# Shaping a nanobody interface against a PepSY-like protein

The starting design was a nanobody (VHH) of 124 residues, directed at a beta-lactamase-inhibitor-like PepSY-like domain-containing protein from a Bacteroidales bacterium.

Target sequence: MKKLFSIILLAVCLLVGSQTSDARQLSRQDIPEFVKAFNQQLPQSVGNGMKLQKVELANGGSVFQCVFSLDPSVLGTTSGELISEFSKLSREDRKELFGAEINELRALVPIPVKILISFPDGKSFVVKTDDL

Starting nanobody: QVQLVESGGGLVQAGGSLRLSCAASRRGVYILAMAWFRQAPGKEREFVAKIGRATGSTTYGDSVKGRFTISRDKGKNTVYLQMDSLKPEDTAVYYCAAFTLWYDDDSGGGGYYWGQGTQVTVSS

Computed backbone of the complex, before any changes:
């Protein structure tokens, strides 16, 4: 799957022109303008029942947070069941499920990255990434 | 890229048993859960059973609860459906499905992958 990476890569291209092959991180001074511009293109569908809703600077500007929404009814399940599945993932499973996406985000932004998954019933889940 | 191959279908007398298998092969995508659905001629596709990868939690459709059992190989993407006390009403094409979190392609692709199906026919 490359939908999330494609969306982020496109947004970086728009910020720095058409030079997508540069593989540069965003400068720290560019992050706020990137966040503002990128959010104007969101939400975007990135999976079955899953959307990237917004990106934001969190924790006083020290963390780059990606906020996803996930609609459990599209998957024939509940938020409780999905949260239970996510919370029971081993480190190996979390690495396989989110690791490539986390690493790609870390390569693009120069501050720590946090992933939040929200559900329609108001519940949420923070993906544990500190050991990845 | 997920490919699903069902096997184990066939003809069986009412009251008999069958065991279906579904092997998933994947490249670069995590399968979050696997499930069985069925479709009889002229009817809509019906949920049969699902099993979560991390929890092993199972859920069954009302029409098969108590008669069918979904299970999986530990650490593998292979699931089984043990079908006992079969009835003529269980006659259908049985489909394996895999659920993924992320899209694998652009539009038209979802987080679901489907097998081609295996026929189960229960004679009275």
């Amino acid at each position: 799957m490359k939908k999330l990476f494609s969306i982020i890569l496109l947004a970086v291209c728009l910020l720095v022109g058409s030079q997508t092959s540069d593989a540069r991180q965003l400068s720290r001074q560019d992050i706020p303008e990137f966040v503002k511009a990128f959010n104007q293109q969101l939400p975007q569908s990135v999976g079955n029942g899953m959307k990237l809703q917004k990106v934001e600077l969190a924790n006083g500007g020290s963390v780059f947070q990606c906020v996803f929404s996930l609609d459990p009814s599209v998957l024939g399940t509940t938020s409780g069941e999905l949260i239970s599945e996510f919370s029971k993932l081993s480190r190996e499973d979390r690495k396989e499920l989110f690791g490539a996406e986390i690493n790609e985000l870390r390569a693009l932004v120069p501050i720590p990255v946090k992933i939040l998954i929200s559900f329609p019933d108001g519940k949420s889940f923070v993906v544990k990434t500190d050991d990845l | 890229q997920v490919q699903l191959v069902e096997s184990g279908g066939g003809l069986v007398q009412a009251g008999g048993s069958l065991r279906l298998s579904c092997a998933a092969s994947r490249r670069g995508v995590y399968i979050l859960a696997m499930a069985w659905f069925r479709q009889a001629p002229g009817k809509e596709r019906e949920f049969v059973a699902k099993i979560g990868r991390a929890t092993g939690s199972t859920t069954y459709g009302d029409s098969v609860k108590g008669r069918f059992t979904i299970s999986r190989d530990k650490g593998k993407n292979t699931v089984y459906l043990q079908m006992d006390s079969l009835k003529p009403e269980d006659t259908a094409v049985y489909y394996c499905a895999a659920f993924t979190l992320w899209y694998d392609d652009d539009s038209g692709g979802g987080g679901y992958y489907w097998g081609q199906g295996t026929q189960v026919t229960v004679s009275s």

Residues are numbered sequentially along each chain, not by an antibody scheme. All structures and binding changes were predicted computationally, and none was confirmed by measurement.

All three binding loops met the target. In CDR1, R26 formed a salt bridge with target E96, and Y30 lay against L89, D93, E96 and L97. CDR2 ran along the target helix bearing E81 and E85. In CDR3, L101 and W102 rested on a hydrophobic patch around target M50 and F98, while Y103 paired backbone to backbone with target V46.

Each candidate was made from the current lead, initially the starting design, and compared with it. Replacements always refer to the nanobody.

## The hydrophobic patch and the CDR2 helix contact

T59F/L101A/G110N shifted predicted binding unfavorably and was set aside. T59 and G110 had only grazed the target, whereas L101 had packed against target M50, L70, F86, L97 and F98. The candidate had no reliable modelled pose. Shortening the leucine may have left a cavity, but no replacement was tested separately.

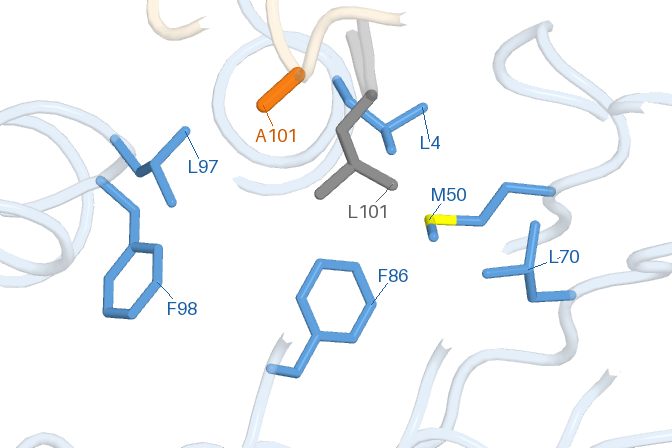
L101A beside target M50, L70, F86, L97 and F98, with the old side chain gray, the new one orange and target residues blue. Here and below, any dashes link polar atoms that lie close in one sampled model; the text follows the consensus of the predictions, so the two can differ.

With R53S/T55I/D106S, predicted affinity fell, and the lead stood. R53 had made little contact, but T55 had hydrogen-bonded to target E85, and D106 had formed a salt bridge with target K3. Isoleucine lacks threonine's hydroxyl and serine lacks aspartate's charge, so either loss could have mattered. No convincing pose emerged to distinguish them.

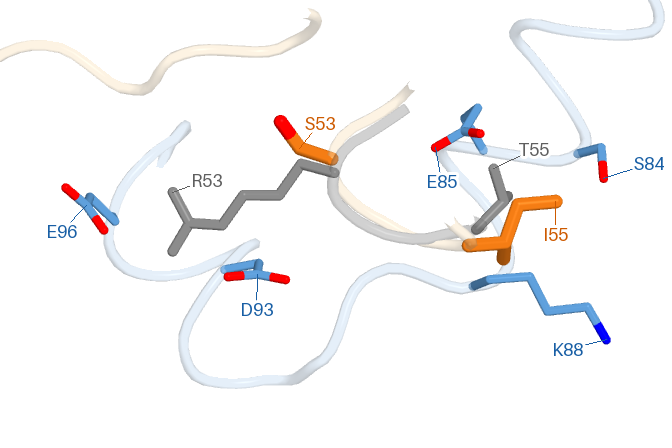
T55I and R53S near target S84, E85, K88, D93 and E96.

The predicted effect of R53G on binding was positive, and this candidate became the lead. Although arginine complements acidic residues, R53 had merely brushed target E85, D93 and E96. Glycine made a backbone hydrogen bond to E85, perhaps because its flexibility let the loop settle against the helix.

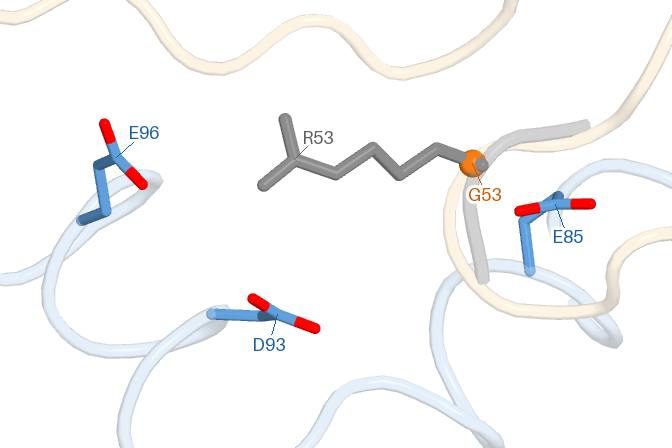
R53G near target E85, D93 and E96.

G52F was a large predicted gain for binding and was carried forward. Glycine had scarcely reached target E85, while the phenyl ring packed against T77, E81, L82 and E85. Nanobody S57 gained a hydrogen bond to target E81, although K50 lost its salt bridge there and W102 lost contact with target K2. The ring probably filled vacant space, covering leucine and the nonpolar stems of the glutamates.

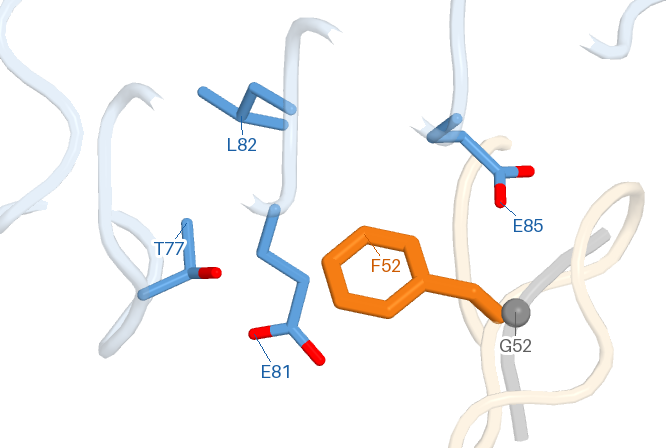
G52F among target T77, E81, L82 and E85.

## Aromatic and polar contacts across the loops

Grafting Y30M/T55W/Y103G onto the current lead greatly loosened its predicted grip, and the candidate was dropped. It removed the Y30 ring from beside target L89 and L97, the T55 hydroxyl from beside E85, and the Y103 side chain from the strand at S45 to G47. With three contacts altered and no dependable pose, the cause remained unresolved.

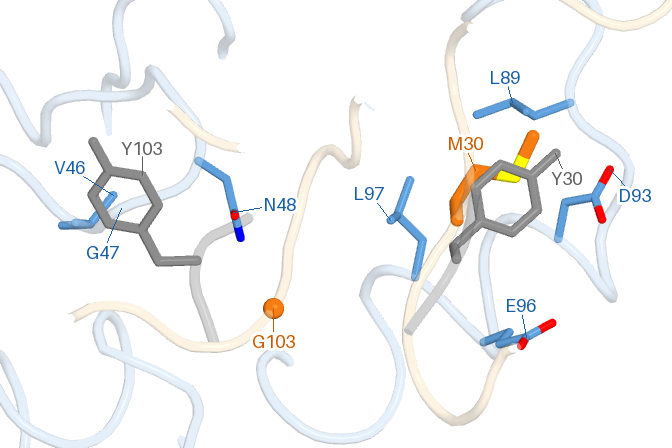
Y30M and Y103G, with target V46, G47, N48, L89, D93 and L97.

The computed verdict on T59H was inconsequential, so it was not adopted at this step. Threonine had hardly touched target E81, whereas histidine packed against it and formed a hydrogen bond. Nanobody L32 gained contact with target E85, but F52 lost contact with target L82. An added hydrogen bond thus brought no clear net benefit.

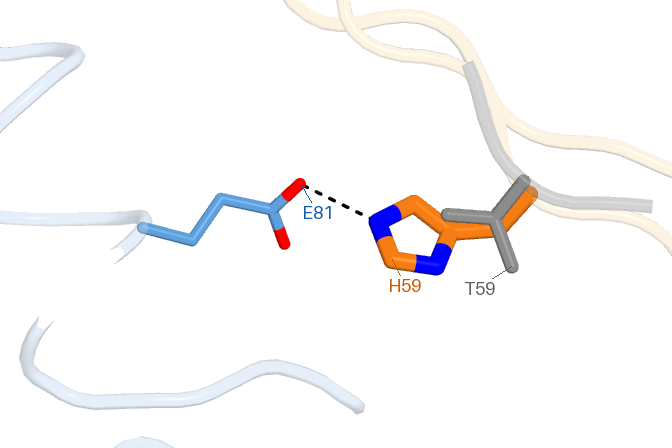
T59H beside target E81.

Y30F/F52I/S57R shifted predicted binding very unfavorably and was discarded. Y30 lost its hydroxyl, the flat ring at 52 became a branched side chain, and a long arginine replaced the serine bonded to target E81. No trustworthy pose was found. Disrupted packing around E81 was plausible, though the replacements could not be judged individually.

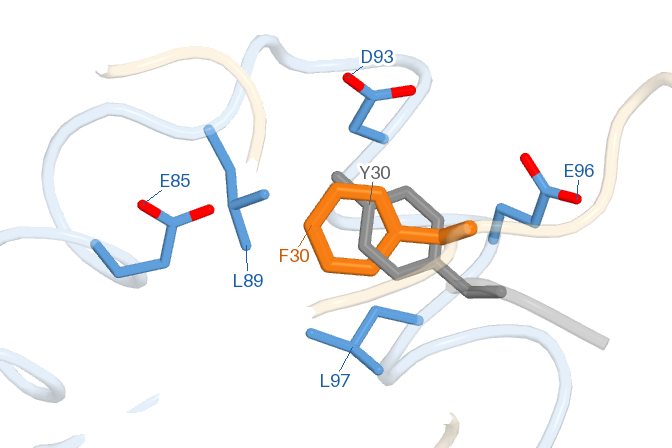
Y30F laid onto the earlier design's pose, near target E85, L89, D93, E96 and L97.

## Side-chain size and charge at the patch and helix

With L101Y, predicted affinity fell sharply, and leucine stayed. In the current lead, L101 packed against target M50, L70 and L97 and made a backbone hydrogen bond with N48. The tyrosine variant could not be placed with confidence. Its longer, rigid ring and polar hydroxyl probably suited this hydrophobic site poorly.

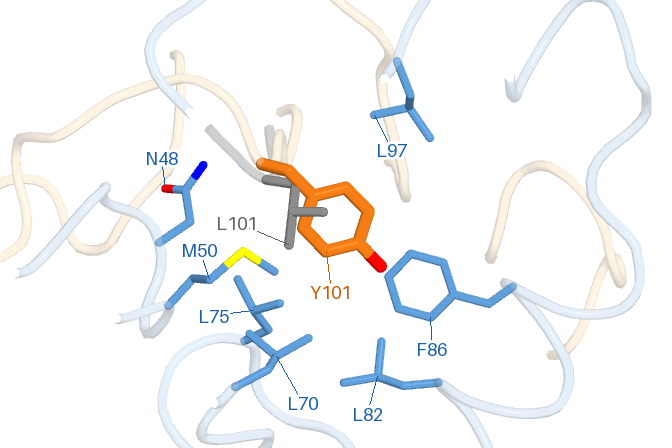
L101Y among target N48, M50, L70, F86 and L97.

The effect of A54D on modelled binding was strongly negative, and it was rejected. Alanine had packed against target E85, K88 and L89. Aspartate kept the backbone hydrogen bond to E85 but brought negative charge close to target E85 and D93, and neighboring G53 lost its own bond to E85. Charge repulsion was the likely cause.

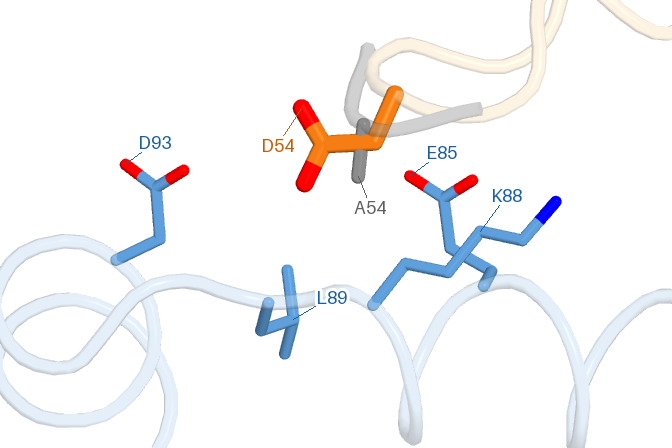
A54D near target E85, K88, L89 and D93.

## The target strand and the CDR1 edge

T59H/F99E/Y103W was a predicted gain for binding, and all three replacements entered the lead. H59 again engaged target E81, while E99, like F99, only skimmed target L75. W103 retained the backbone pairing with target V46, extended the packing to N48, and hydrogen-bonded to N48 in place of tyrosine's bonds to S45 and G47.

Nanobody G110 also bonded to N48, and S57 packed against target E81, while K50, A54 and T55 each gave up a contact. Since T59H alone had been neutral, the larger ring along the strand offered a plausible explanation, but its contribution was not isolated.

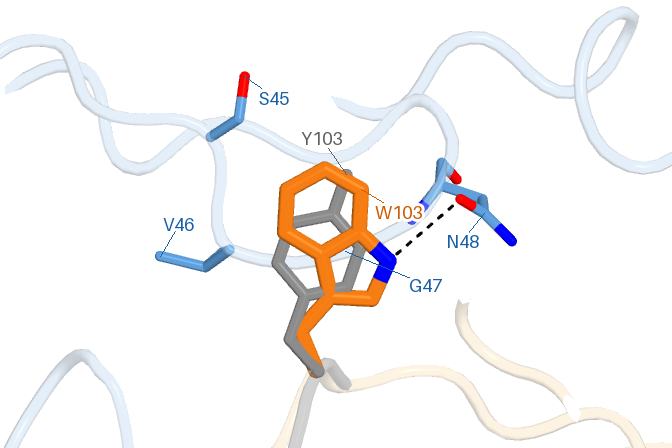
Y103W along target S45, V46, G47 and N48.

Grafting Y30N onto the current lead left its predicted grip about unchanged, and tyrosine was retained. Tyrosine had covered target L89, D93, E96 and L97, whereas asparagine just reached L97. Nanobody R26 lost its salt bridge with target E96, but R27 formed one with D93, and V29 and L32 gained packing on target E96 and L82, respectively. These alternative contacts apparently compensated.

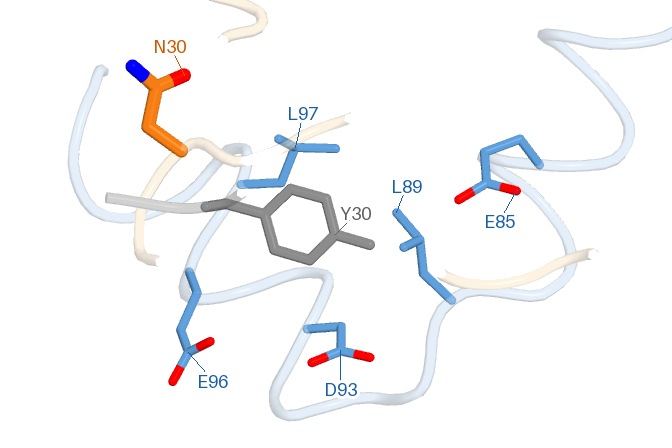
Y30N near target E85, L89, D93, E96 and L97.

## The helical face beneath CDR2 and CDR1

F52H was computed to be highly detrimental and was not kept. Phenylalanine had packed against target T77, E81 and E85, and the histidine variant yielded no reliable pose. Although histidine could in principle bond to a glutamate, the result suggested that this site favored a larger, nonpolar ring.

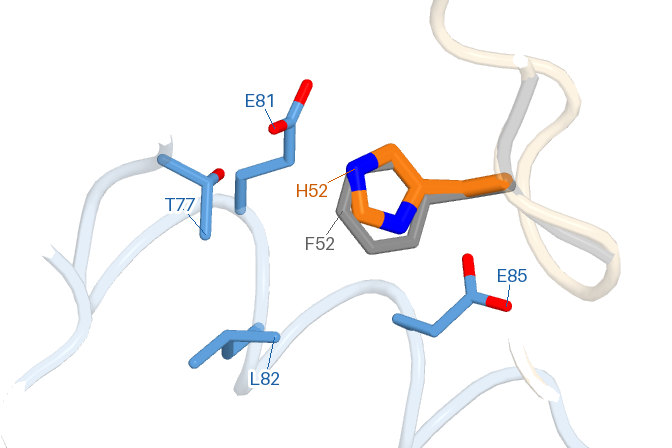
F52H laid onto the earlier design's pose, with target T77, E81, L82 and E85.

L32V shifted predicted binding far in the unfavorable direction, leaving the lead in place. Leucine had lightly touched target L75, E85 and F86, and valine grazed only E85. Some contacts appeared elsewhere, but nanobody S57, L101 and W102 lost packing on target E81, M50 and E101, respectively. The slight direct contacts did not explain so large an effect.

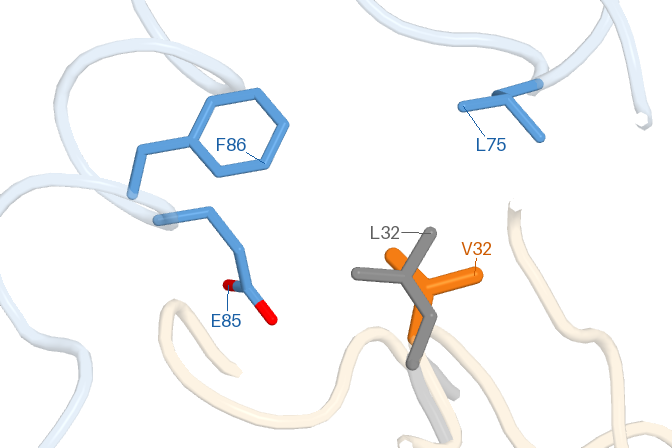
L32V near target L75, E85 and F86.

With L32F, predicted affinity dropped steeply, and leucine again remained. The ring packed against target L75, L82 and E85 more substantially than leucine had. However, nanobody S57 lost both its hydrogen bond and its packing with target E81, and W102 lost contact with target E101 while gaining L4. Since both smaller and larger side chains fared badly, leucine may have set the spacing of the surrounding loops.

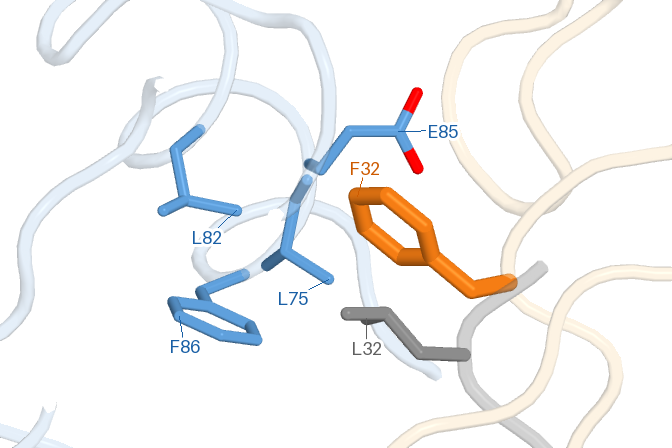
L32F among target L75, L82, E85 and F86.

The predicted effect of R26E on binding was strongly negative, and arginine was kept. The salt bridge with target E96 disappeared, and glutamate found no stable partner. Packing also shifted around nanobody S57, W102 and W103. Because Y30N had lost the same bridge harmlessly while R27 formed another, the problem was probably an uncompensated charge reversal near an acidic surface.

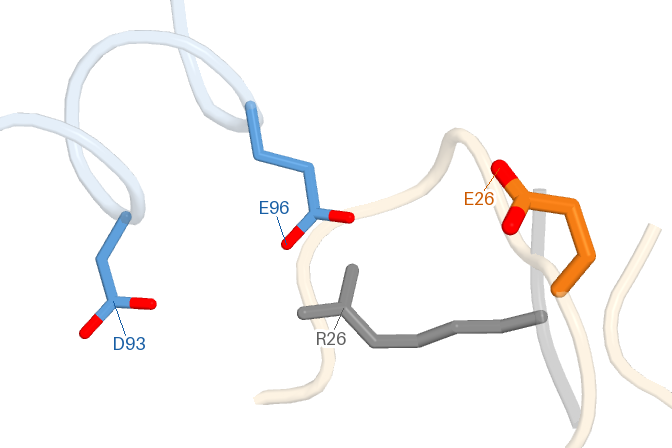
R26E near target D93 and E96.

## What the predictions favor

The best design carried G52F/R53G/T59H/F99E/Y103W. It had a confidently modelled interface and was predicted to bind far better than the starting design.

Final nanobody: QVQLVESGGGLVQAGGSLRLSCAASRRGVYILAMAWFRQAPGKEREFVAKIFGATGSTHYGDSVKGRFTISRDKGKNTVYLQMDSLKPEDTAVYYCAAETLWWDDDSGGGGYYWGQGTQVTVSS

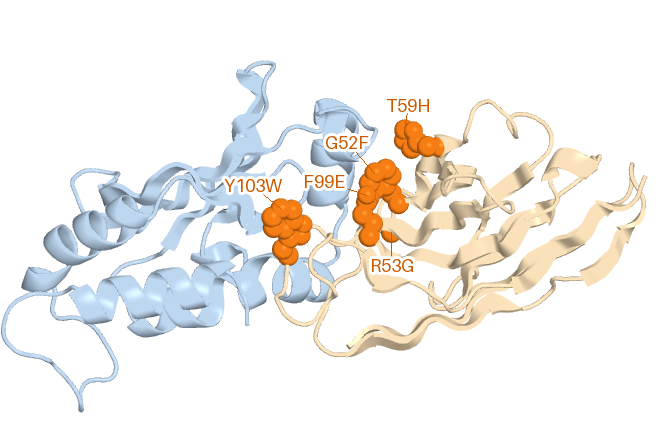
The final complex, with the target pale blue, the nanobody pale orange and side chains that differ from the start shown as orange spheres.

Along the target helix bearing E81 and E85, the predictions favor a nonpolar aromatic ring at nanobody position 52, glycine at 53 and a small, uncharged residue at 54. These sit alongside hydrogen bonds from T55, S57 and H59, although H59 alone added no clear benefit.

At the target's hydrophobic patch, the favored arrangement is nanobody L101 beside W102, though the latter was never varied. An aromatic residue at 103 lies along the target strand, with tryptophan supported only as part of a combination. In CDR1, the predictions favor leucine at 32 and a positive charge near target D93 and E96, while position 30 can tolerate asparagine.

The changes to avoid are acidic residues at nanobody positions 26 and 54, histidine at 52, tyrosine at 101, and either valine or phenylalanine at 32.